# An antibody Fv against the helical face of an XRE family regulator

The surface covered by this antibody lies in the C-terminal part of an XRE family transcriptional regulator. Two helical stretches, joined by a short loop, present hydrophobic side chains interspersed with acidic and polar ones.

Target sequence: MKFATWLRRKRESLSYTQAFVAKNLGVTRQAIVRWENANTRPNYEMLLRLLDFYGCSNDEILEFLNTIRI

Starting Fv: VH: EVQLVESGAEVKKPGASVKVSCKASGYTFTYYPMTWVRQAPGQGLEWMGWIDARRRKINYAQRLQGRVTMTTDTSTSTAYMELRSLRSDDTAVYYCARQPRLVSSSYDNRGAPWGQGTLVTVSS VL: DIQMTQSPSSLSASVGDRVTITCRASQSVFIFLNWYQQKPGKAPKLLISAIDFLRSGVPSRFSGSGSGTDFTLTISSLQPDDFATYYCQQTVSSSWTFGQGTKLEIK

Predicted starting complex, target first:
């Protein structure tokens, strides 16, 4: 599963809007759009904050990290 | 306040089974997988497995594969761990623990809540 | 399984000492490394996750460091409340494992 697709699916599974996520992370909505369209990636610290905000379990984080081949 | 309350101590004979319950309160039960850890007297911690009710996923320790079953009842916010074909070296305190977030503390009650532990004694 | 080996198995120290406990993994665990504190008769308490992330309510004298296979828990100035057994844990593999524990005793 691709990085951007995974992020979008996870946000949608929680019924969160891009604006809501952006507000809670202190970034612009456009930053979320760019991440979910594979235009840019969040840095490592921001990615961990995003995964925390989405309430990801250990297994979910491992699945995601395997997608981006860290 | 987050609480995990386990069922009472049990004494079993070799070959029997035991089912330990863990009732959760103070949080949304399905938002966190439940982890089971045991500790034999005077010994270290041994991870047994976890169950994620929301994602319908389970993962067991290799050493226990085939002997352990973990289940949940979401209507009562209760996790269960059943260990079959008991042996004397299964004598231990059995803990349930809510799986913590990797970096978040927003829902972690100062380092993740654990049950009080359930002593299971297996003796002939 | 990934074997987690702690050193030392036990140590004695005085209040105010700087204490260092090490944990070595048999293969890389990336960032999936936790530290727990356990006192007799009590359930373990998570102190640190992701190598160096201090959990809420844990005193700042606790810190974690390391990478890959070699990790360290440090207590900068030991307090009476810190006498306990400490465990590292990896959560990178399908079968999680704890180190064997390090017992910290009062000198």
């Amino acid at each position: 599963m691709k990085f951007a697709t995974w992020l979008r699916r996870k946000r949608e599974s929680l019924s969160y809007t891009q604006a809501f996520v952006a507000k809670n992370l202190g970034v612009t909505r456009q930053a979320i759009v760019r991440w979910e369209n594979a235009n840019t990636r969040p840095n490592y610290e921001m990615l961990l904050r995003l995964l925390d905000f989405y309430g990801c379990s250990n297994d979910e984080i491992l699945e995601f990290l395997n997608t981006i081949r860290i | 306040e987050v609480q995990l309350v386990e069922s009472g101590a049990e004494v079993k004979k070799p070959g029997a089974s035991v089912k330990v319950s863990c009732k959760a309160s103070g949080y949304t039960f399905t938002y966190y997988p439940m982890t089971w850890v045991r500790q034999a007297p005077g010994q270290g911690l041994e991870w047994m497995g976890w169950i994620d009710a929301r994602r319908r996923k389970i993962n067991y320790a290799q050493r226990l594969q085939g002997r352990v079953t973990m289940t949940t009842d979401t209507s009562t916010s209760t996790a269960y761990m059943e260990l079959r074909s008991l042996r004397s070296d299964d004598t231990a305190v059995y803990y349930c623990a809510r799986q913590p977030r990797l970096v978040s503390s927003s829902y972690d009650n100062r380092g993740a809540p654990w049950g009080q532990g359930t002593l299971v004694t297996v003796s002939s | 399984d990934i074997q987690m080996t702690q050193s030392p198995s036990s140590l004695s120290a005085s209040v105010g000492d700087r204490v260092t406990i090490t944990c070595r993994a048999s293969q890389s665990v990336f960032i999936f490394l936790n530290w727990y504190q356990q006192k007799p008769g009590k359930a373990p308490k998570l102190l640190i996750s992701a190598i160096d992330f201090l959990r809420s309510g844990v005193p700042s004298r606790f810190s974690g460091s390391g990478s890959g296979t070699d990790f360290t828990l440090t207590i900068s100035s030991l307090q009476p409340d810190d006498f306990a057994t400490y465990y590292c844990q990896q959560t990178v593999s399908s079968s999680w494992t704890f180190g064997q524990g390090t017992k910290l005793e009062i000198k």

Every structure here is modeled, so each effect on binding is a prediction, not a measurement. Numbering runs sequentially along each chain, without an antibody numbering scheme. Binder residues carry the label VH or VL, and unlabeled residues belong to the target.

At the start, CDR-L1 covers the target's Tyr44, Leu48, Ile61, Leu62 and Leu65. CDR-H3 reaches Asp52, CDR-L3 hydrogen bonds to Asn58, and basic residues of CDR-H2 pair with Asp59, Glu60 and Glu63. Each design is made from, and compared with, the best so far, called the current lead.

## CDR-L1 and the rim of VH

Histidine in place of VL Phe30 is predicted to destabilize the complex. The phenylalanine rests against the target's Tyr44 and Leu65, and a smaller, more polar ring may suit that arrangement less well. The model cannot place this design reliably, so its new contacts are unknown.

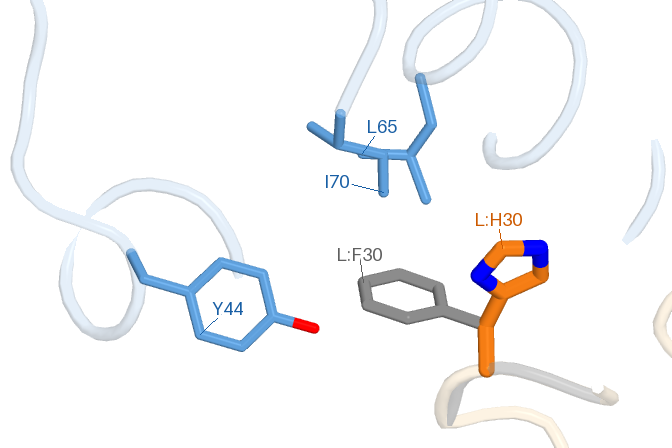
Histidine (orange) in place of VL Phe30 (gray), overlaid on the earlier pose, with the target's Tyr44, Leu65 and Ile70 in blue. Each close-up shows one of several predicted models, with close polar atoms joined by dashes; a bond that most other predictions lack is treated as absent in the text.

With leucine in place of VH Pro33, the Fv is less likely to bind, by the model. This CDR-H1 proline lies against Ser57 in the target's connecting loop. Leucine is bulkier and frees the backbone, either of which could disturb the fit, but no dependable pose emerges to show how.

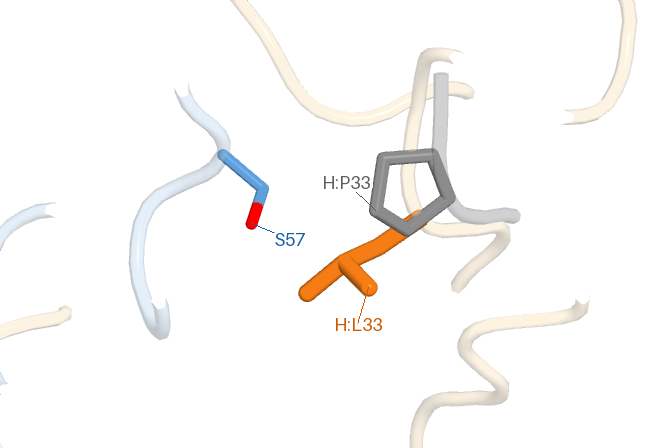
Leucine in place of VH Pro33, overlaid on the earlier pose near the target's Ser57.

The next design combines tyrosine in place of VH Arg54 with leucine in place of VL Phe32, and the calculation disfavors it. The arginine forms a salt bridge with Glu60, although it also lies near the like-charged Lys10. The phenylalanine spans Asn58, Ile61, Leu62 and Leu65. Losing either the charge or the broad ring could matter, and the design's pose is too uncertain to interpret. The starting Fv remains the current lead.

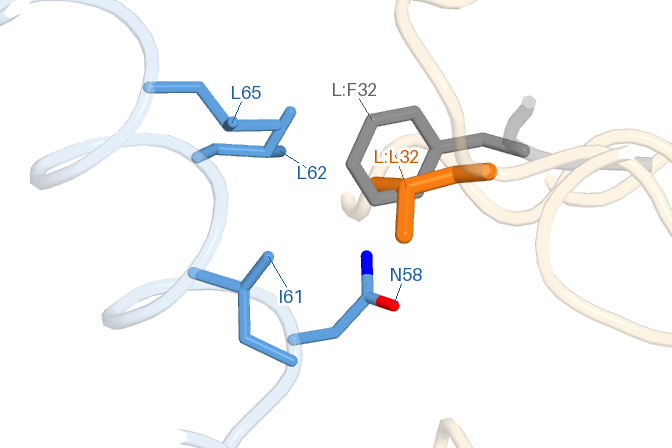
Leucine in place of VL Phe32, with the target's Asn58, Ile61, Leu62 and Leu65.

Histidine in place of VL Phe30, now together with glutamate in place of VL Asp52, is predicted to stabilize the complex. The Fv shifts, and the histidine settles against Leu62 instead of Tyr44 and Leu65. The longer glutamate just reaches Tyr44, whereas the aspartate had no steady contact. VH Leu102 gains a backbone hydrogen bond to the target's Asp52, VH Val103 meets Arg49, and VH Tyr107 meets Asn24. Meanwhile, VH Pro33 leaves Ser57, VH Trp50 leaves Asp59, and the salt bridge from VH Arg54 to Glu60 breaks.

Since histidine alone was disfavored, the gain presumably needs the glutamate, by itself or as part of the pair. Both substitutions pass into the current lead.

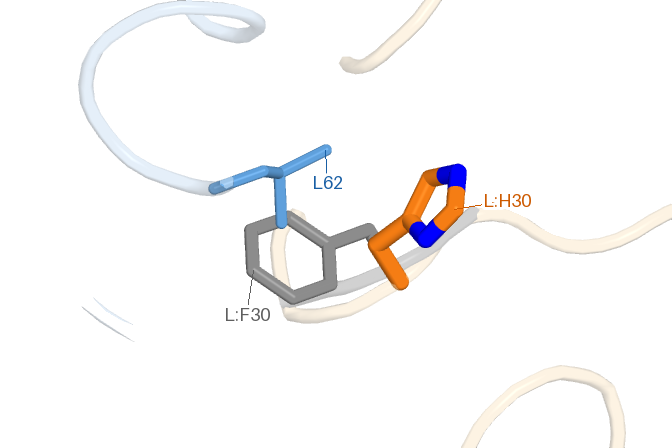
Histidine in place of VL Phe30 beside the target's Leu62, with the old binder overlaid on the new pose.

## Around the target's Leu48 and Ile61

Asparagine in place of VH Leu102, combined with leucine in place of VL His30, is strongly disfavored by the calculation. VH Leu102 lies against Leu48, Asp52 and Ile61, so a polar amide here would plausibly give up useful hydrophobic contact. However, the histidine that meets Leu62 is replaced too, and with no reliable pose the loss cannot be assigned to either change.

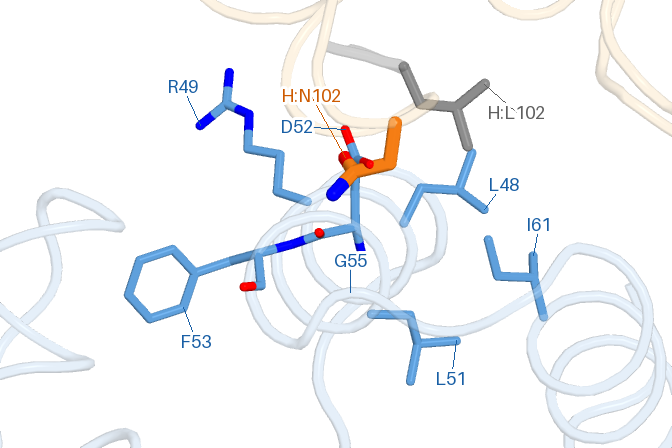
Asparagine in place of VH Leu102, overlaid on the earlier pose among target residues including Leu48, Asp52 and Ile61.

Leucine in place of VL Ala50 leaves predicted binding about the same. The alanine, in CDR-L2, has no steady contact, while leucine reaches the target's Leu48. An added hydrophobic contact does not guarantee a gain, and the current lead keeps its alanine.

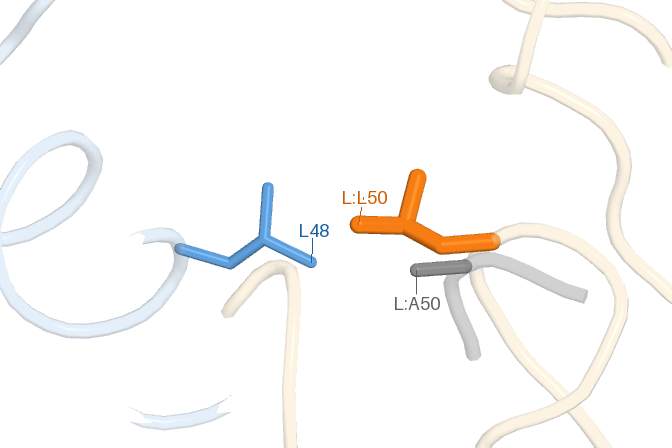
Leucine in place of VL Ala50, next to the target's Leu48.

A design with tyrosine in place of VH Leu102 and leucine in place of VL Thr91 is less likely to bind, by the model. The tyrosine keeps contact with Ile61 and hydrogen bonds to Asn58, but loses Leu48 and Asp52, including the backbone hydrogen bond. VL Leu91 retains the threonine's backbone bond to Asn58, and VH Arg101 gains a salt bridge with Asp52. The new polar contacts may not repay what VH Leu102 provided, though the two substitutions are not separated.

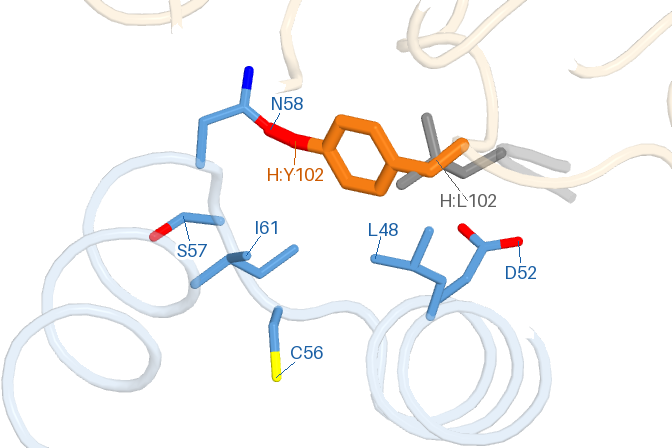
Tyrosine in place of VH Leu102, with target residues including Leu48, Asp52, Asn58 and Ile61.

The calculation disfavors valine in place of VL Phe32. The ring covers Asn58, Ile61 and Leu62, whereas the short valine only grazes Asn58 and Ile61. As the pose shifts, VL His30 loses Leu62, VL Thr91 loses its backbone bond to Asn58, and VH Tyr107 leaves Asn24. Salt bridges from VH Arg54 to Glu60 and from VH Arg55 to Asp59 return without rescuing the design. This single substitution suggests that the large ring helps seat VL on the helix.

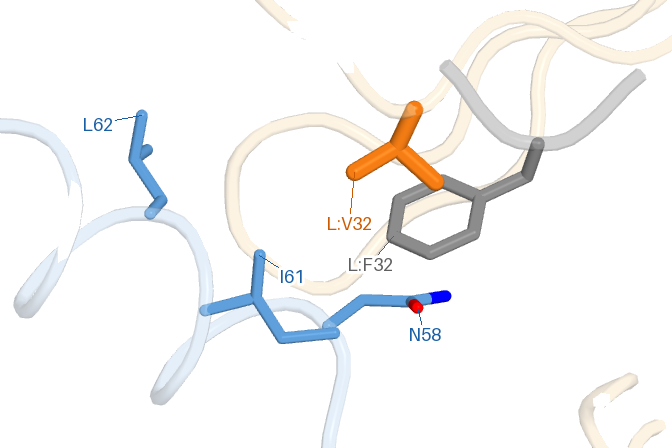
Valine in place of VL Phe32, facing the target's Asn58, Ile61 and Leu62.

Valine in place of VL Ile31 is predicted to destabilize the complex. One carbon smaller, it touches Tyr44 instead of Leu48, and VL Phe53 also loses contact with Leu48. Poorer coverage of that target leucine is a reasonable explanation.

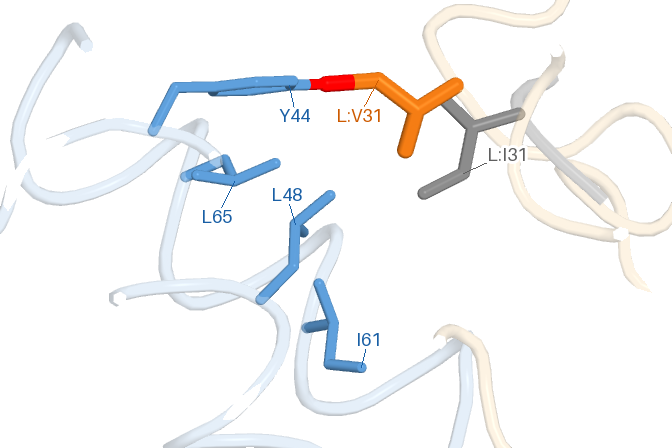
Valine in place of VL Ile31, with the target's Tyr44, Leu48, Ile61 and Leu65.

With valine in place of VL Ala50, the Fv is more likely to bind, by the model. The pose shifts, and valine brushes Tyr44 and Leu48 where alanine had no steady partner. Because leucine reached Leu48 without benefit, compact shape may matter more here than hydrophobic bulk, although such light contacts do not fully explain the gain. The current lead takes the valine.

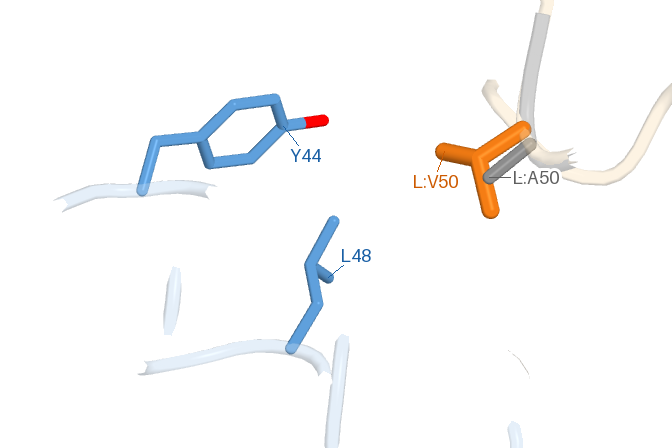
Valine in place of VL Ala50, near the target's Tyr44 and Leu48.

## The target's Asp52 and the connecting loop

Lysine in place of VH Arg101 is favored by the calculation. Arginine only skims the target's Asp52, while lysine lies against it as the pose shifts again. VH Val103 gains a backbone hydrogen bond to Asp52, VH Leu102 picks up Ile61, and VH Arg55 hydrogen bonds to the backbone of Gly55. Both side chains are positive, and no new salt bridge appears, so the slimmer lysine may simply let CDR-H3 sit better. It is carried into the current lead.

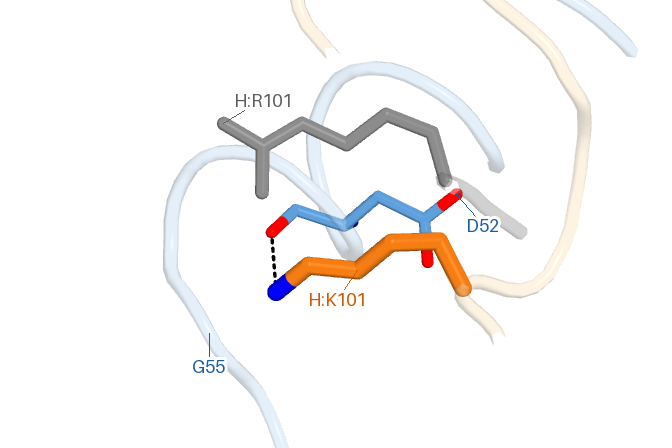
Lysine in place of VH Arg101, with the target's Asp52 and Gly55.

Glutamate in place of VH Gln99 makes binding less likely, by the model. The glutamine has no steady contact in this pose, and glutamate comes only faintly against Asn58. The contacts reveal little, but a negative charge near an already acidic surface could be unwelcome.

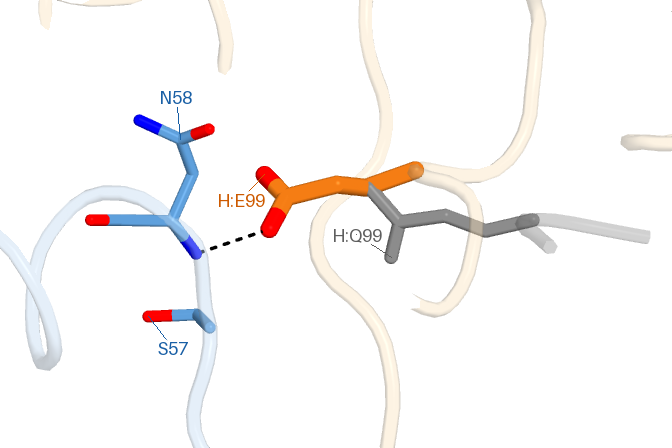
Glutamate in place of VH Gln99, near the target's Ser57 and Asn58.

Together, lysine in place of VH Arg55 and isoleucine in place of VL Phe53 are predicted to destabilize the complex. The arginine's hydrogen bond to the Gly55 backbone gives way to glancing contacts with Gly55 and Ser57. Likewise, the phenylalanine covers Tyr44, Glu45 and Leu48, while isoleucine merely grazes Glu45 and Leu48. Each replacement keeps the general chemical class but loses contact, so either could be responsible.

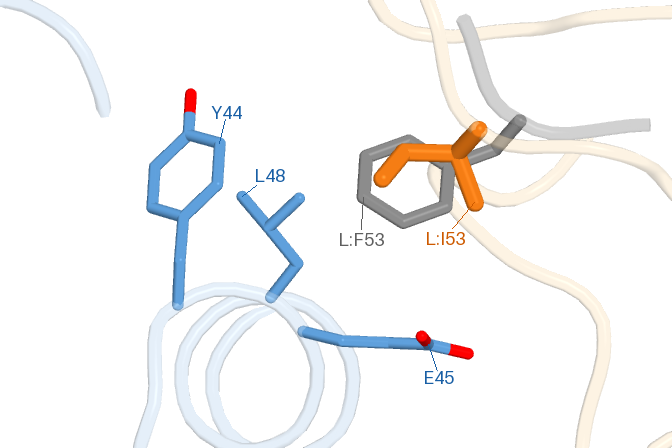
Isoleucine in place of VL Phe53, with the target's Tyr44, Glu45 and Leu48.

## Along the VH and VL loops

The calculation is essentially indifferent to alanine in place of VH Tyr31. Neither residue makes a steady contact with the target, which fits a CDR-H1 position outside the working interface. The current lead is unchanged.

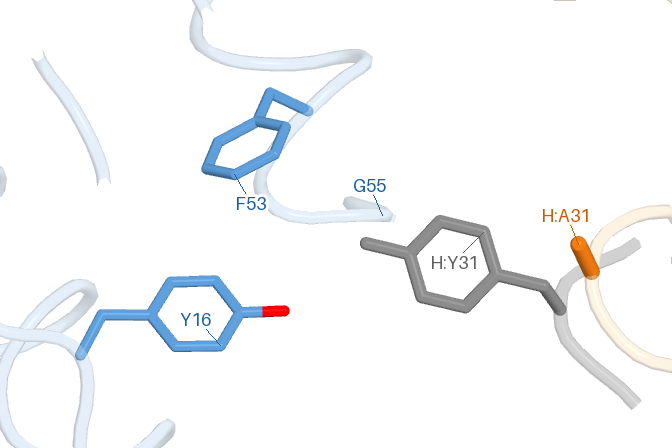
Alanine in place of VH Tyr31, with the target's Tyr16, Phe53 and Gly55.

Proline in place of VL Ile31, paired with leucine in place of VL Val92, is predicted to destabilize the complex greatly. The isoleucine, which now rests on Leu65, becomes a proline that scarcely reaches Tyr44. VL Val92 lightly touches Asp59 and Leu62, and leucine keeps only the slight contact with Leu62. VL His30 also loses Leu62, and VH Arg55 loses its bond to Gly55. Proline may distort CDR-L1, but the leucine could contribute as well.

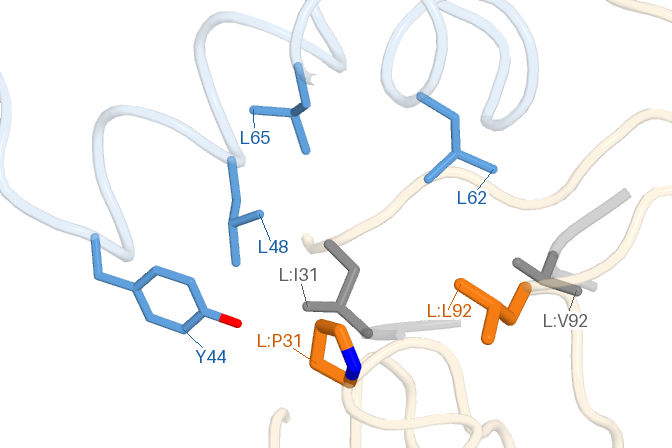
Proline in place of VL Ile31 and leucine in place of VL Val92, with the target's Tyr44, Leu48, Leu62 and Leu65.

With proline in place of VH Val103 and leucine in place of VL Phe32, the Fv is far less likely to bind, by the model. The valine lies against Leu48 and Arg49 and makes a backbone hydrogen bond to Asp52. Proline lacks an amide hydrogen and constrains the loop, which could disrupt that arrangement. Leucine also removes the ring covering Asn58, Ile61 and Leu62. The model finds no trustworthy pose, and neither change is isolated.

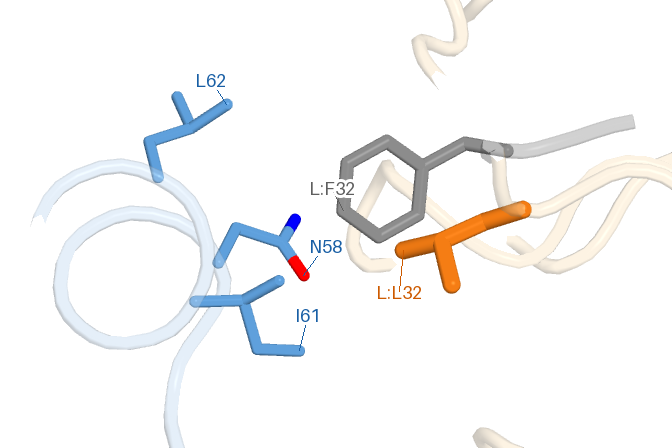
Leucine in place of VL Phe32, with the target's Asn58, Ile61 and Leu62.

Glycine in place of VH Tyr107 has little effect on the predicted stability of the complex. The tyrosine only brushes the target's Asn24 and Phe53, and glycine makes no steady contact. These marginal contacts appear dispensable, though the current lead retains its tyrosine.

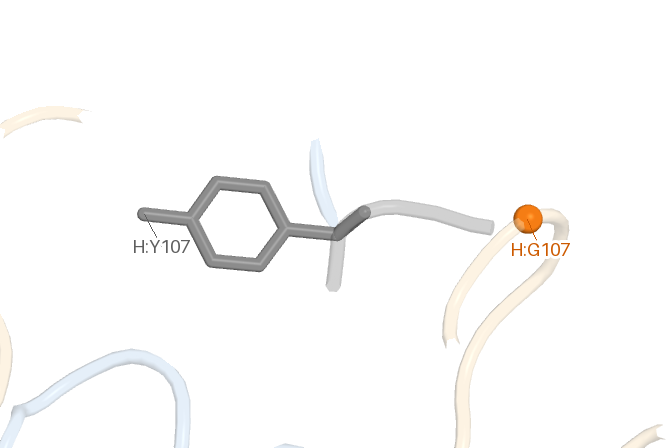
Glycine in place of VH Tyr107, with the old binder overlaid on the new pose and no target residue near enough to draw.

## The interface as a whole

The best design overall carries VL His30, VL Val50, VL Glu52 and VH Lys101. The calculation favors it by a large margin over the starting Fv, with moderate confidence in the modeled interface.

Final Fv: VH: EVQLVESGAEVKKPGASVKVSCKASGYTFTYYPMTWVRQAPGQGLEWMGWIDARRRKINYAQRLQGRVTMTTDTSTSTAYMELRSLRSDDTAVYYCARQPKLVSSSYDNRGAPWGQGTLVTVSS VL: DIQMTQSPSSLSASVGDRVTITCRASQSVHIFLNWYQQKPGKAPKLLISVIEFLRSGVPSRFSGSGSGTDFTLTISSLQPDDFATYYCQQTVSSSWTFGQGTKLEIK

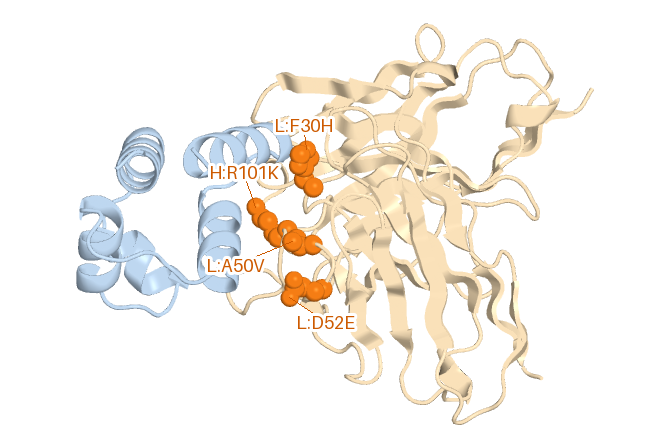
The whole final complex, with the target in pale blue, the binder in pale orange and side chains that differ from the start as orange spheres.

The predictions favor close hydrophobic coverage of the target's Leu48, Ile61, Leu62 and Leu65. Single substitutions support a large aromatic ring at VL position 32, isoleucine at VL position 31 and a compact valine at VL position 50. VH Leu102, VH Val103 and VL Phe53 surround Leu48 and look worth keeping, although they were only changed in pairs with other positions. VL His30 meets Leu62, but is favored only in the company of VL Glu52.

The polar anchors rely largely on backbone groups. VH Leu102 and VH Val103 bond to the target's Asp52, VH Ser104 to Arg49, VH Arg55 to Gly55, and VL Thr91 to Asn58. Beside Asp52, lysine is preferred to arginine at VH position 101.

The predictions argue against shrinking VL Ile31 or VL Phe32 and against an acid at VH position 99. They also suggest caution with proline in the contacting loops, and with trading hydrophobic fit for salt bridges at the rim. The rings of VH Tyr31 and VH Tyr107 appear to contribute little.